# Design review: a nanobody against a MarR family regulator

The target is a DNA-binding MarR family transcriptional regulator from Microbacterium.

Target sequence: MIDALRVLDGVMRLADLVQRDMAEPFAGTSLTMSRAALLWVLHSTGPSTQQALATALDVTPRNITGLVDGLEASGHVARAPHPIDRRATLVTLTDLGSEVMQQMVAQREHMADDLVAELTPAEREALSAGLEKLADRYETMLAAREGKGSP

Starting nanobody, numbered sequentially like the target: EVQLLESGGGLVQPGGSLRLSCAASGRTFSLIEMGWFRQAPGKGREFVATINLDDGYTYYGDSVKGRFTISRDNSKNTAYLQMNSLRAEDTAVYYCAALDKRRKVYFFGDVFSYWGQGTQVTVSS

A model of the two together, with the target as the first chain:
């Protein structure tokens, strides 16, 4: 019980610190965390429809349209015709969007290396496995609440 | 509960070809995208190719465009990477990855929900 509370407290403290650190590069820019997440999907998977982006980000069609509109207006994404489905539009990274994502990839790699620098290889493996188990468990708990509380 | 198993790596001469396979097993019905990434020693993980499992749209990294082709066989839950005109700089461990619609993507998080253990490709003159 006491060590379970220590684990919970540790996760919460680390999440708060990481979230604050990630928000700082966006201060004074047109990007928000939600817009950055959309760019992150495009960087990772390539051009995508708005429907695929909404699914990946777990947001509504209205929400995804607003994010894409904002990113198009700021010059980070562009819309292009879908080469297979004429009714669909692909969202793609512009050169500016790609530049921003390359900087964020480098920042992510640097932060990850610094974060685990004091951990041994065995500690890194145990922590990674433990965190995956906790995340899987929590997803199951959340799914059970939504199934009982929402519909 | 999806497992990805890569195969087809090996040693090949420059200009040669290899075909990688990635078999997905387990609860694969919610996968929406599969892809290939690679990592050479001392370098970061590099995007190679993706395929959308719904509409079949493919996308390639600039360094492999025109030489590599990603495809899939839905009946076998398998993605393939045909690698032609191989070069020394293609030497790397190649990883298969899959995106599950049940896992929300978070900024700075791993976009792909599952990763294979990798298969070595070595291009040696």
């Amino acid at each position: 019980m006491i060590d379970a509370l220590r684990v919970l407290d540790g996760v919460m403290r680390l999440a708060d610190l990481v979230q604050r650190d990630m928000a700082e590069p966006f201060a004074g820019t047109s990007l928000t965390m939600s817009r950055a997440a959309l760019l992150w999907v495009l960087h990772s998977t390539g051009p995508s429809t708005q429907q695929a982006l909404a699914t990946a980000l777990d947001v509504t069609p209205r929400n995804i349209t607003g994010l894409v509109d904002g990113l198009e207006a700021s010059g980070h994404v562009a819309r292009a015709p879908h080469p297979i489905d004429r009714r669909a539009t692909l969202v793609t990274l512009t050169d500016l969007g790609s530049e921003v994502m390359q900087q964020m990839v480098a920042q992510r790699e640097h932060m990850a290396d610094d974060l685990v620098a004091e951990l041994t290889p065995a500690e890194r493996e145990a922590l990674s496995a433990g965190l995956e188990k906790l995340a899987d468990r929590y997803e199951t708990m959340l799914a059970a609440r939504e199934g009982k509380g929402s519909p | 509960e999806v497992q990805l198993l890569e195969s087809g790596g090996g040693l090949v001469q420059p200009g040669g070809s290899l075909r990688l396979s990635c078999a997905a097993s387990g609860r694969t019905f919610s996968l929406i995208e599969m892809g290939w990434f690679r990592q050479a020693p001392g370098k970061g993980r590099e995007f190679v190719a993706t395929i959308n499992l719904d509409d079949g749209y493919t996308y390639y990294g600039d360094s492999v465009k025109g030489r590599f082709t990603i495809s899939r066989d839905n009946s076998k839950n398998t993605a393939y990477l045909q690698m032609n005109s191989l070069r020394a700089e293609d030497t790397a461990v190649y990883y298969c990855a899959a995106l599950d619609k049940r896992r929300k993507v978070y900024f700075f998080g791993d976009v792909f929900s599952y990763w294979g253990q990798g298969t070595q490709v070595t291009v040696s003159s």

All structures and binding changes here come from a computational model that assesses predicted interfaces, and none is measured.

Trial 1. The nanobody mutations p.Gly56Asp, p.Tyr59Arg and p.Val111Ala bring a large predicted loss, so the starting design remains the baseline. In its CDR2, Gly56 grazes target Ile84 and Tyr59 rests on target Gly46 and Pro47, while Val111 in CDR3 lies against target Trp40 and Ser44. The variant cannot be placed reliably. Losing the ring and shrinking the valine could both cost packing, but their effects are not separated.

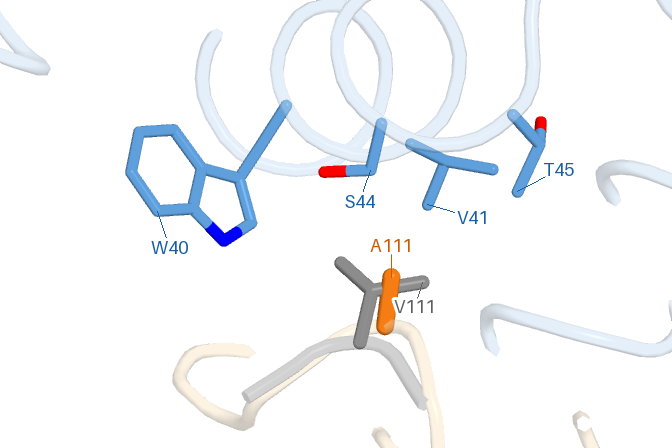
p.Val111Ala laid onto the earlier pose near target Trp40, Ser44 and Thr45, with the old side chain gray, the new one orange and target residues blue. The close-ups each come from a single predicted structure, whose polar contacts are dashed; the text goes by what most predictions agree on, which may be fewer bonds.

Trial 2. Together, p.Ile32Tyr, p.Arg103Lys and p.Phe107Ile are predicted to strengthen binding, and all enter the baseline. Tyr32 in CDR1 touches target Thr55, as isoleucine did. In CDR3, Lys103 keeps the salt bridge to target Glu139 but loses the one to Asp136. Ile107 stays in a largely hydrophobic pocket lined by target Phe26, Ala36, Ala37 and Met104, trading Met33 and Trp40 for Met22. A branched aliphatic group seems to suit this pocket, though no single mutation can take the credit.

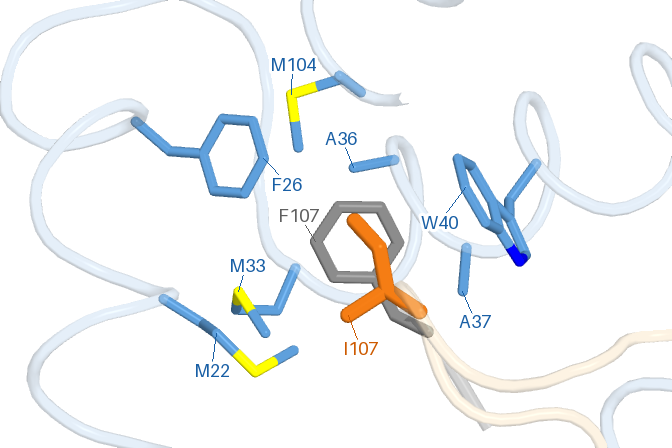
p.Phe107Ile among target Met22, Phe26, Met33, Ala36, Ala37, Trp40 and Met104.

Trial 3. With p.Gly56Met, p.Ile107Glu and p.Asp110Gln, the predicted effect is strongly negative, and the baseline stands. No dependable pose emerges. Nanobody Gly56 and Asp110 only brush target Ile84 and Arg108, respectively, whereas Ile107 occupies the hydrophobic pocket. Burying a carboxylate there is the likeliest problem, although it is not tested alone.

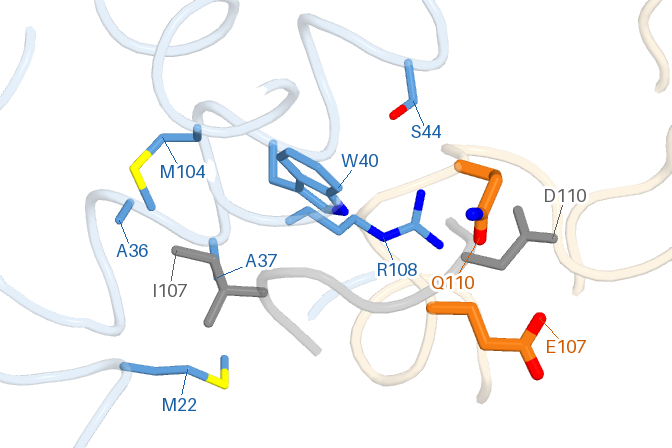
p.Ile107Glu and p.Asp110Gln laid onto the earlier pose near target Met22, Trp40, Met104 and Arg108.

Trial 4. p.Phe29Ser yields a predicted gain and is carried forward. Neither residue at this CDR1 position makes lasting contact with the target, so the contacts do not explain the result. An indirect effect on loop shape is possible.

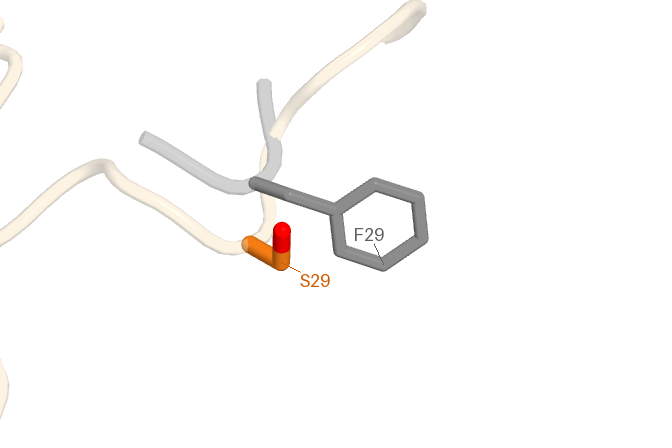
p.Phe29Ser, with no target residue close enough to be drawn.

Trial 5. The predicted effect of p.Leu99Met is neutral, and it is not kept. Leucine at this CDR3 position hardly reaches target Thr45, while the longer, flexible methionine settles against it. The added contact apparently counts for little.

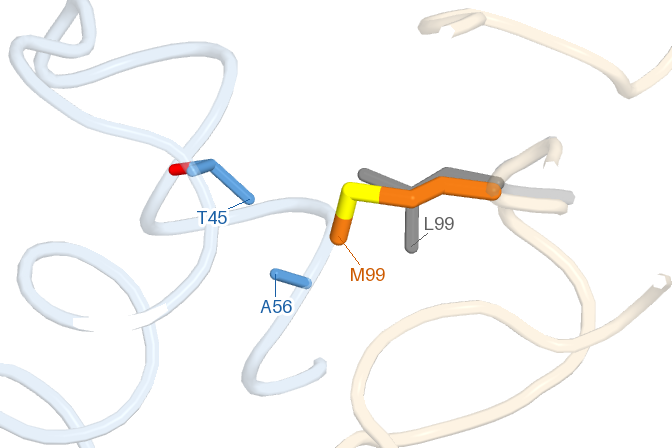
p.Leu99Met beside target Thr45 and Ala56.

Trial 6. Combining p.Asp55Trp, p.Tyr57Ile and p.Phe108Tyr is predicted to weaken binding, leaving the baseline unchanged. In CDR2, Trp55 replaces a hydrogen bond to target His82 with packing against His82 and Asp85. Ile57 still meets target His82, Pro83 and Leu90 but misses Pro47. In CDR3, Tyr108 retains the phenylalanine's contacts and adds a hydrogen bond to target Gln107. Elsewhere, nanobody Glu33 gains contact with target Thr45, Phe112 loses it, and the Lys103 salt bridge disappears. The new interactions seem not to repay those lost.

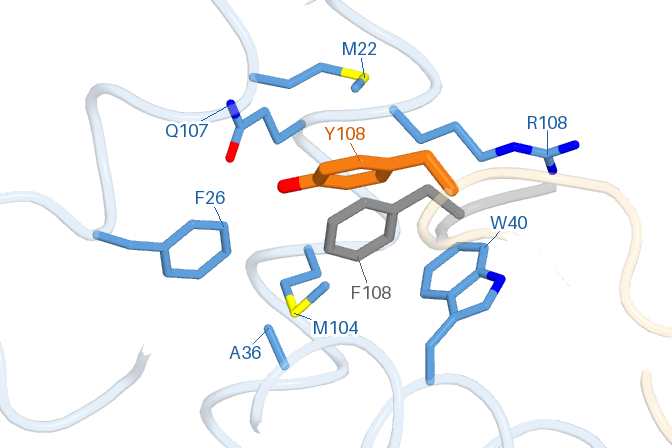
p.Phe108Tyr among target Met22, Trp40, Met104, Gln107 and Arg108.

Trial 7. A large predicted loss follows p.Phe112Ser, which is discarded. In the baseline, this CDR3 phenylalanine leans on target Thr45; with serine, the complex has no reliable arrangement. That modest contact hardly accounts for the size of the loss, so the ring may also support the loop's conformation.

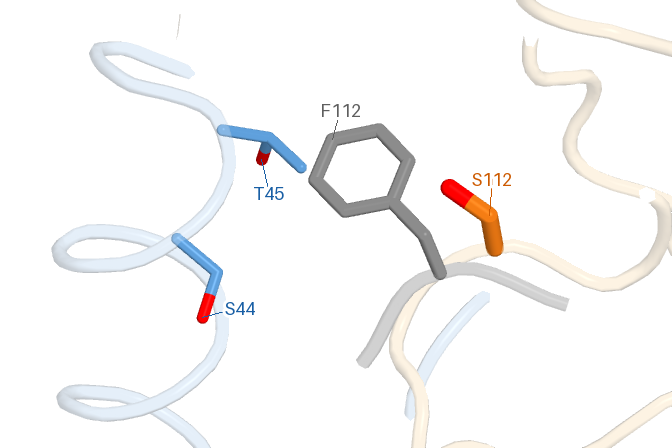
p.Phe112Ser near target Ser44 and Thr45.

Trial 8. p.Phe112Thr is predicted to weaken binding severely, and the baseline keeps Phe112. Again the nanobody cannot be placed with confidence. Threonine offers one more methyl group than serine but remains small and polar. Both results suggest that the position facing target Thr45 needs hydrophobic bulk.

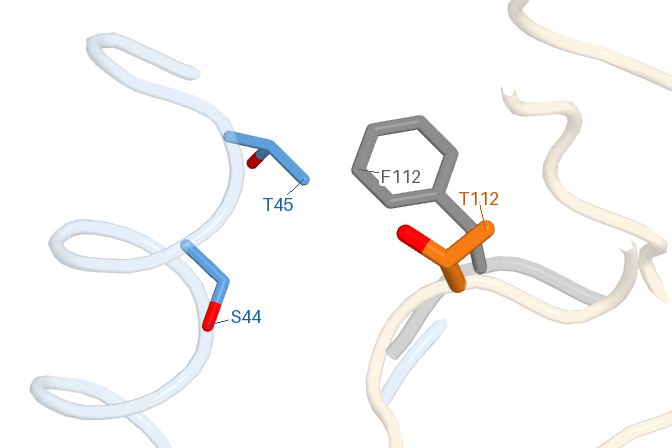
p.Phe112Thr near target Ser44 and Thr45.

Trial 9. For p.Glu33Tyr, p.Lys104Arg and p.Gly109Ala, the predicted effect is positive, and the variant becomes the baseline. Glu33 in CDR1 only skims target Thr45, whereas tyrosine lies against it and hydrogen-bonds to target Ser48. Neighboring Tyr32 gains contact with target Ala52 and a hydrogen bond to the Ala56 backbone, while nanobody Phe112 shifts from target Thr45 to Ser44. In CDR3, Arg104 keeps lysine's contacts with target Leu57 and Asp58, and Ala109 keeps glycine's backbone hydrogen bond to target Trp40. Better seating of CDR1 is a plausible explanation, though the mutations arrive together.

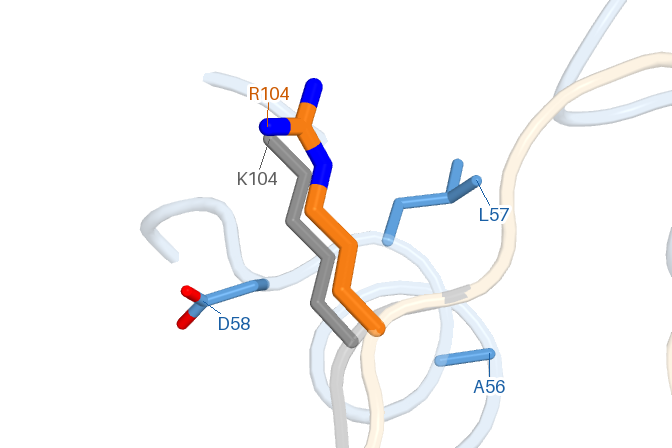
p.Lys104Arg beside target Ala56, Leu57 and Asp58.

Trial 10. p.Thr28Val, p.Leu99Met and p.Arg104Lys leave predicted binding about the same, and none is adopted. Position 28 in CDR1 stays clear of the target, Met99 again reaches target Thr45, and Lys104 meets target Leu57 and Asp58 as arginine does. Nanobody Phe112 regains Thr45, while Asp55 loses its packing on target His82. These small exchanges appear to matter little overall.

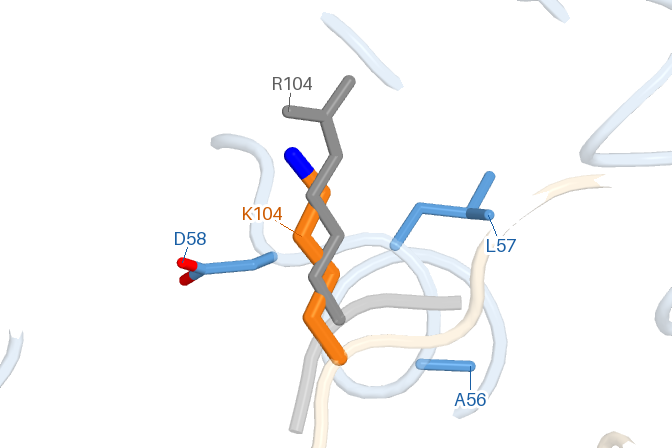
p.Arg104Lys beside target Ala56, Leu57 and Asp58.

Trial 11. On its own, p.Arg104Lys produces no appreciable predicted change, so arginine stays. Both side chains lie against target Leu57 and Asp58, offering a long aliphatic stem and a positive tip that suit a leucine next to an acid. The arginine is therefore unlikely to explain the predicted gain in trial 9.

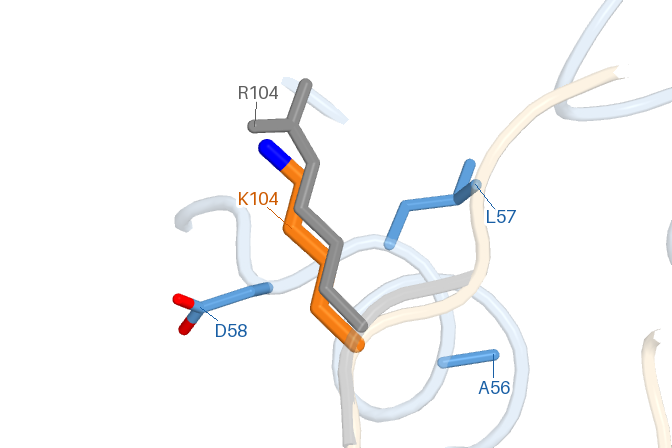
The single mutation p.Arg104Lys near target Leu57 and Asp58.

Trial 12. The set p.Gly56Phe, p.Phe108Leu and p.Val111Ile gives a predicted loss and is dropped. Despite its size, Phe56 only grazes target Ile84, as glycine did. Leu108 keeps the backbone hydrogen bond to target Arg108 and contacts with Met22, Trp40 and Met104, but no longer reaches Gln107 or Met111. Ile111 retains target Ser44 but loses Trp40, and nanobody Tyr57 loses target His82. Thinner packing probably contributes, even though every replacement is hydrophobic.

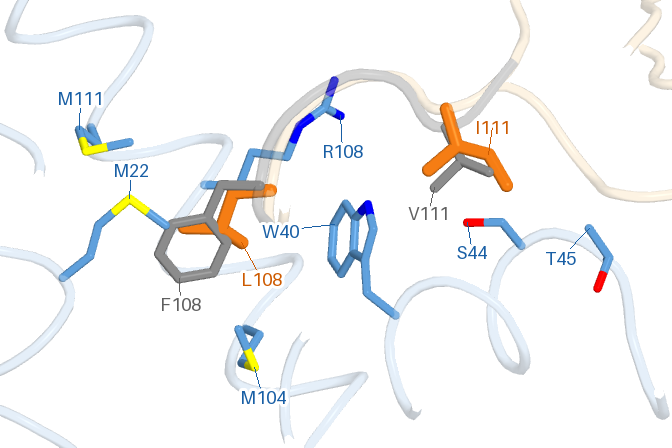
p.Phe108Leu and p.Val111Ile near target Met22, Trp40, Ser44, Met104, Arg108 and Met111.

Trial 13. The predicted effect of p.Arg104Glu, p.Tyr106Trp and p.Phe108Val is strongly negative, and the baseline holds. Glu104 brings a negative charge close to target Asp58 and loses Leu57. Trp106 gives up tyrosine's faint contact with target Trp40. Val108 keeps the backbone hydrogen bond but packs only against target Met22. Nanobody Ile107 trades target Met104 for Met33, and Asp55 loses its packing on target His82. Charge repulsion and an underfilled pocket are both credible causes.

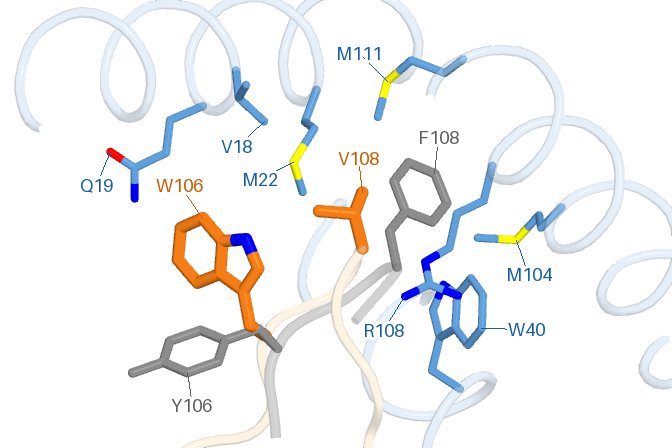
p.Phe108Val and p.Tyr106Trp near target Met22, Trp40, Met104, Arg108 and Met111.

Trial 14. Alone, p.Thr28Val is predicted to leave binding essentially unchanged and is not retained. Neither side chain engages the target steadily, consistent with a tolerant position outside the interface. Nanobody Phe112 picks up target Thr45 and Ile107 loses target Trp40, with no evident net consequence.

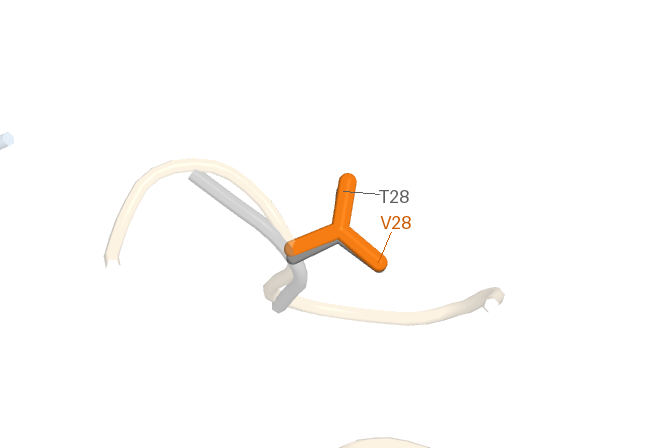
p.Thr28Val, with no target residue near enough to be shown.

Trial 15. p.Tyr32Thr, p.Tyr33Arg and p.Ile107Met are predicted to weaken binding, so none is kept. Thr32 loses all of tyrosine's contacts with target Ala52, Thr55 and Ala56. Arg33 preserves the contacts with target Thr45 and Ser48 and adds hydrogen bonds to the Thr45 and Pro47 backbones. Met107 stays in the pocket, exchanging target Met22 for Met33. Among smaller shifts, nanobody Phe108 loses target Gln107. Removing the Tyr32 ring is the most conspicuous cost, though burying arginine's charge could also contribute.

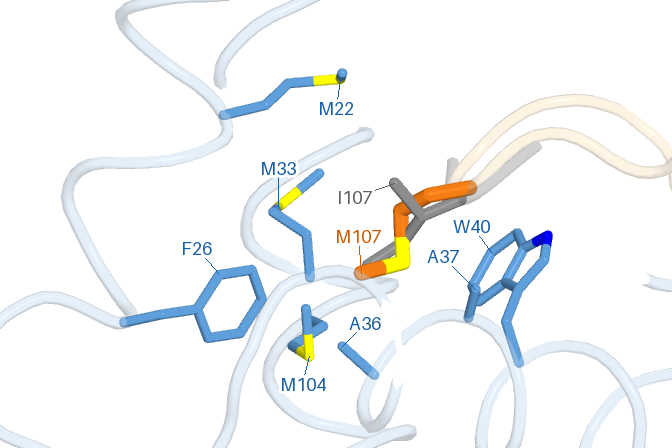
p.Ile107Met among target Met22, Phe26, Met33, Ala36, Ala37, Trp40 and Met104.

Trial 16. With p.Tyr33Thr, p.Asp55Val and p.Phe108Leu comes a large predicted loss, and the baseline is retained. Thr33 no longer reaches target Thr45 or Ser48. Val55 cannot make aspartate's hydrogen bond to target His82 and scarcely touches it. Leu108 again falls short of target Gln107 and Met111. Nanobody Tyr57 also loses target Pro47, and Ile107 loses target Trp40. Eroding contacts in all three loops at once may explain the severity.

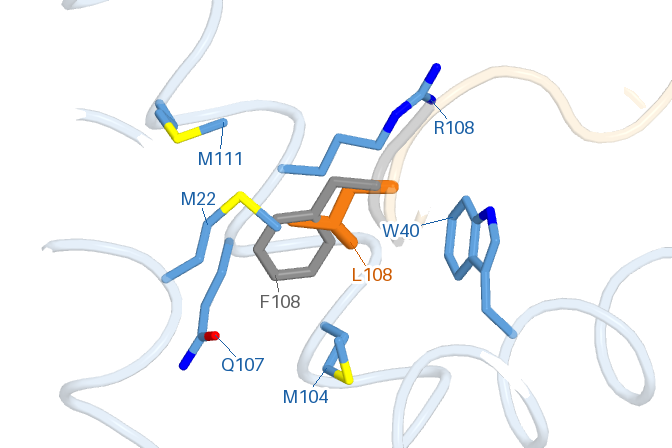
p.Phe108Leu among target Met22, Trp40, Met104, Gln107, Arg108 and Met111.

Trial 17. For p.Ala109Gly, the predicted effect is neutral, and alanine stays. The hydrogen bond to target Trp40 uses the nanobody backbone, so either residue supplies it. Asp55 loses packing on target His82 and Ile107 on Trp40, apparently at little cost. With trial 11, this points to Tyr33 as the likely source of the predicted gain in trial 9, although that mutation is never tested alone.

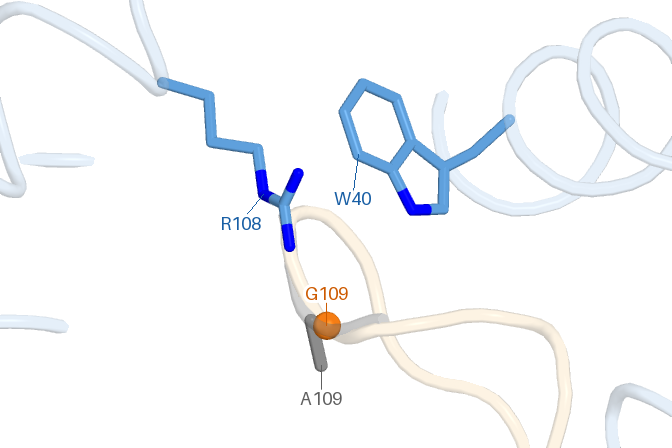
p.Ala109Gly near target Trp40 and Arg108.

The best design is the baseline set in trial 9, carrying p.Phe29Ser, p.Ile32Tyr, p.Glu33Tyr, p.Arg103Lys, p.Lys104Arg, p.Phe107Ile and p.Gly109Ala. It shows a large predicted gain over the start and a confidently modelled interface.

Final sequence: EVQLLESGGGLVQPGGSLRLSCAASGRTSSLYYMGWFRQAPGKGREFVATINLDDGYTYYGDSVKGRFTISRDNSKNTAYLQMNSLRAEDTAVYYCAALDKRKRVYIFADVFSYWGQGTQVTVSS

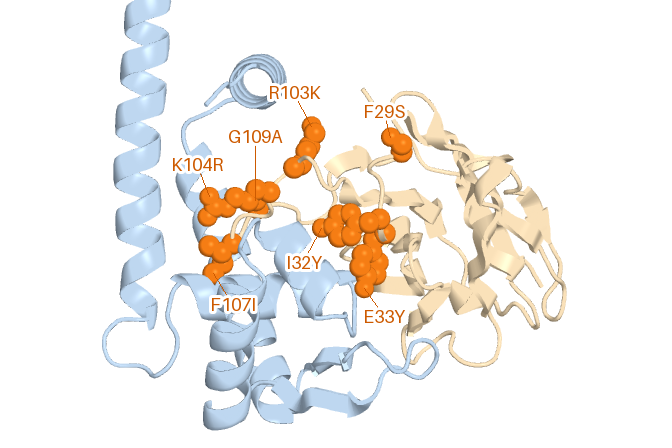
The final complex, with the target pale blue, the nanobody pale orange and side chains that differ from the start as orange spheres.

Against this target, the predictions favor a hydrophobic CDR3 core. Nanobody Ile107 and Phe108 fill the region around target Met22, Phe26, Trp40 and Met104, while Val111 and Phe112 cover target Ser44. Nanobody Val105 and Ala109 add backbone hydrogen bonds to target Ala56 and Trp40, respectively. At the edges, the favored designs have lysine or arginine at 104 beside target Asp58, and a positive residue at 103 facing target Glu139.

Around that core, the predictions favor tyrosines at 32 and 33, which combine packing with hydrogen bonds to target Ala56 and Ser48. They also favor keeping Asp55 against target His82, and Tyr57 and Tyr59 around target Pro47. Serine is preferred to phenylalanine at 29, for reasons the contacts do not reveal. The clearest thing to avoid is a small polar residue at 112. Acids at 104 or 107, and smaller side chains at 32, 33 or 108, also look unfavorable, though that evidence comes only from combined mutations.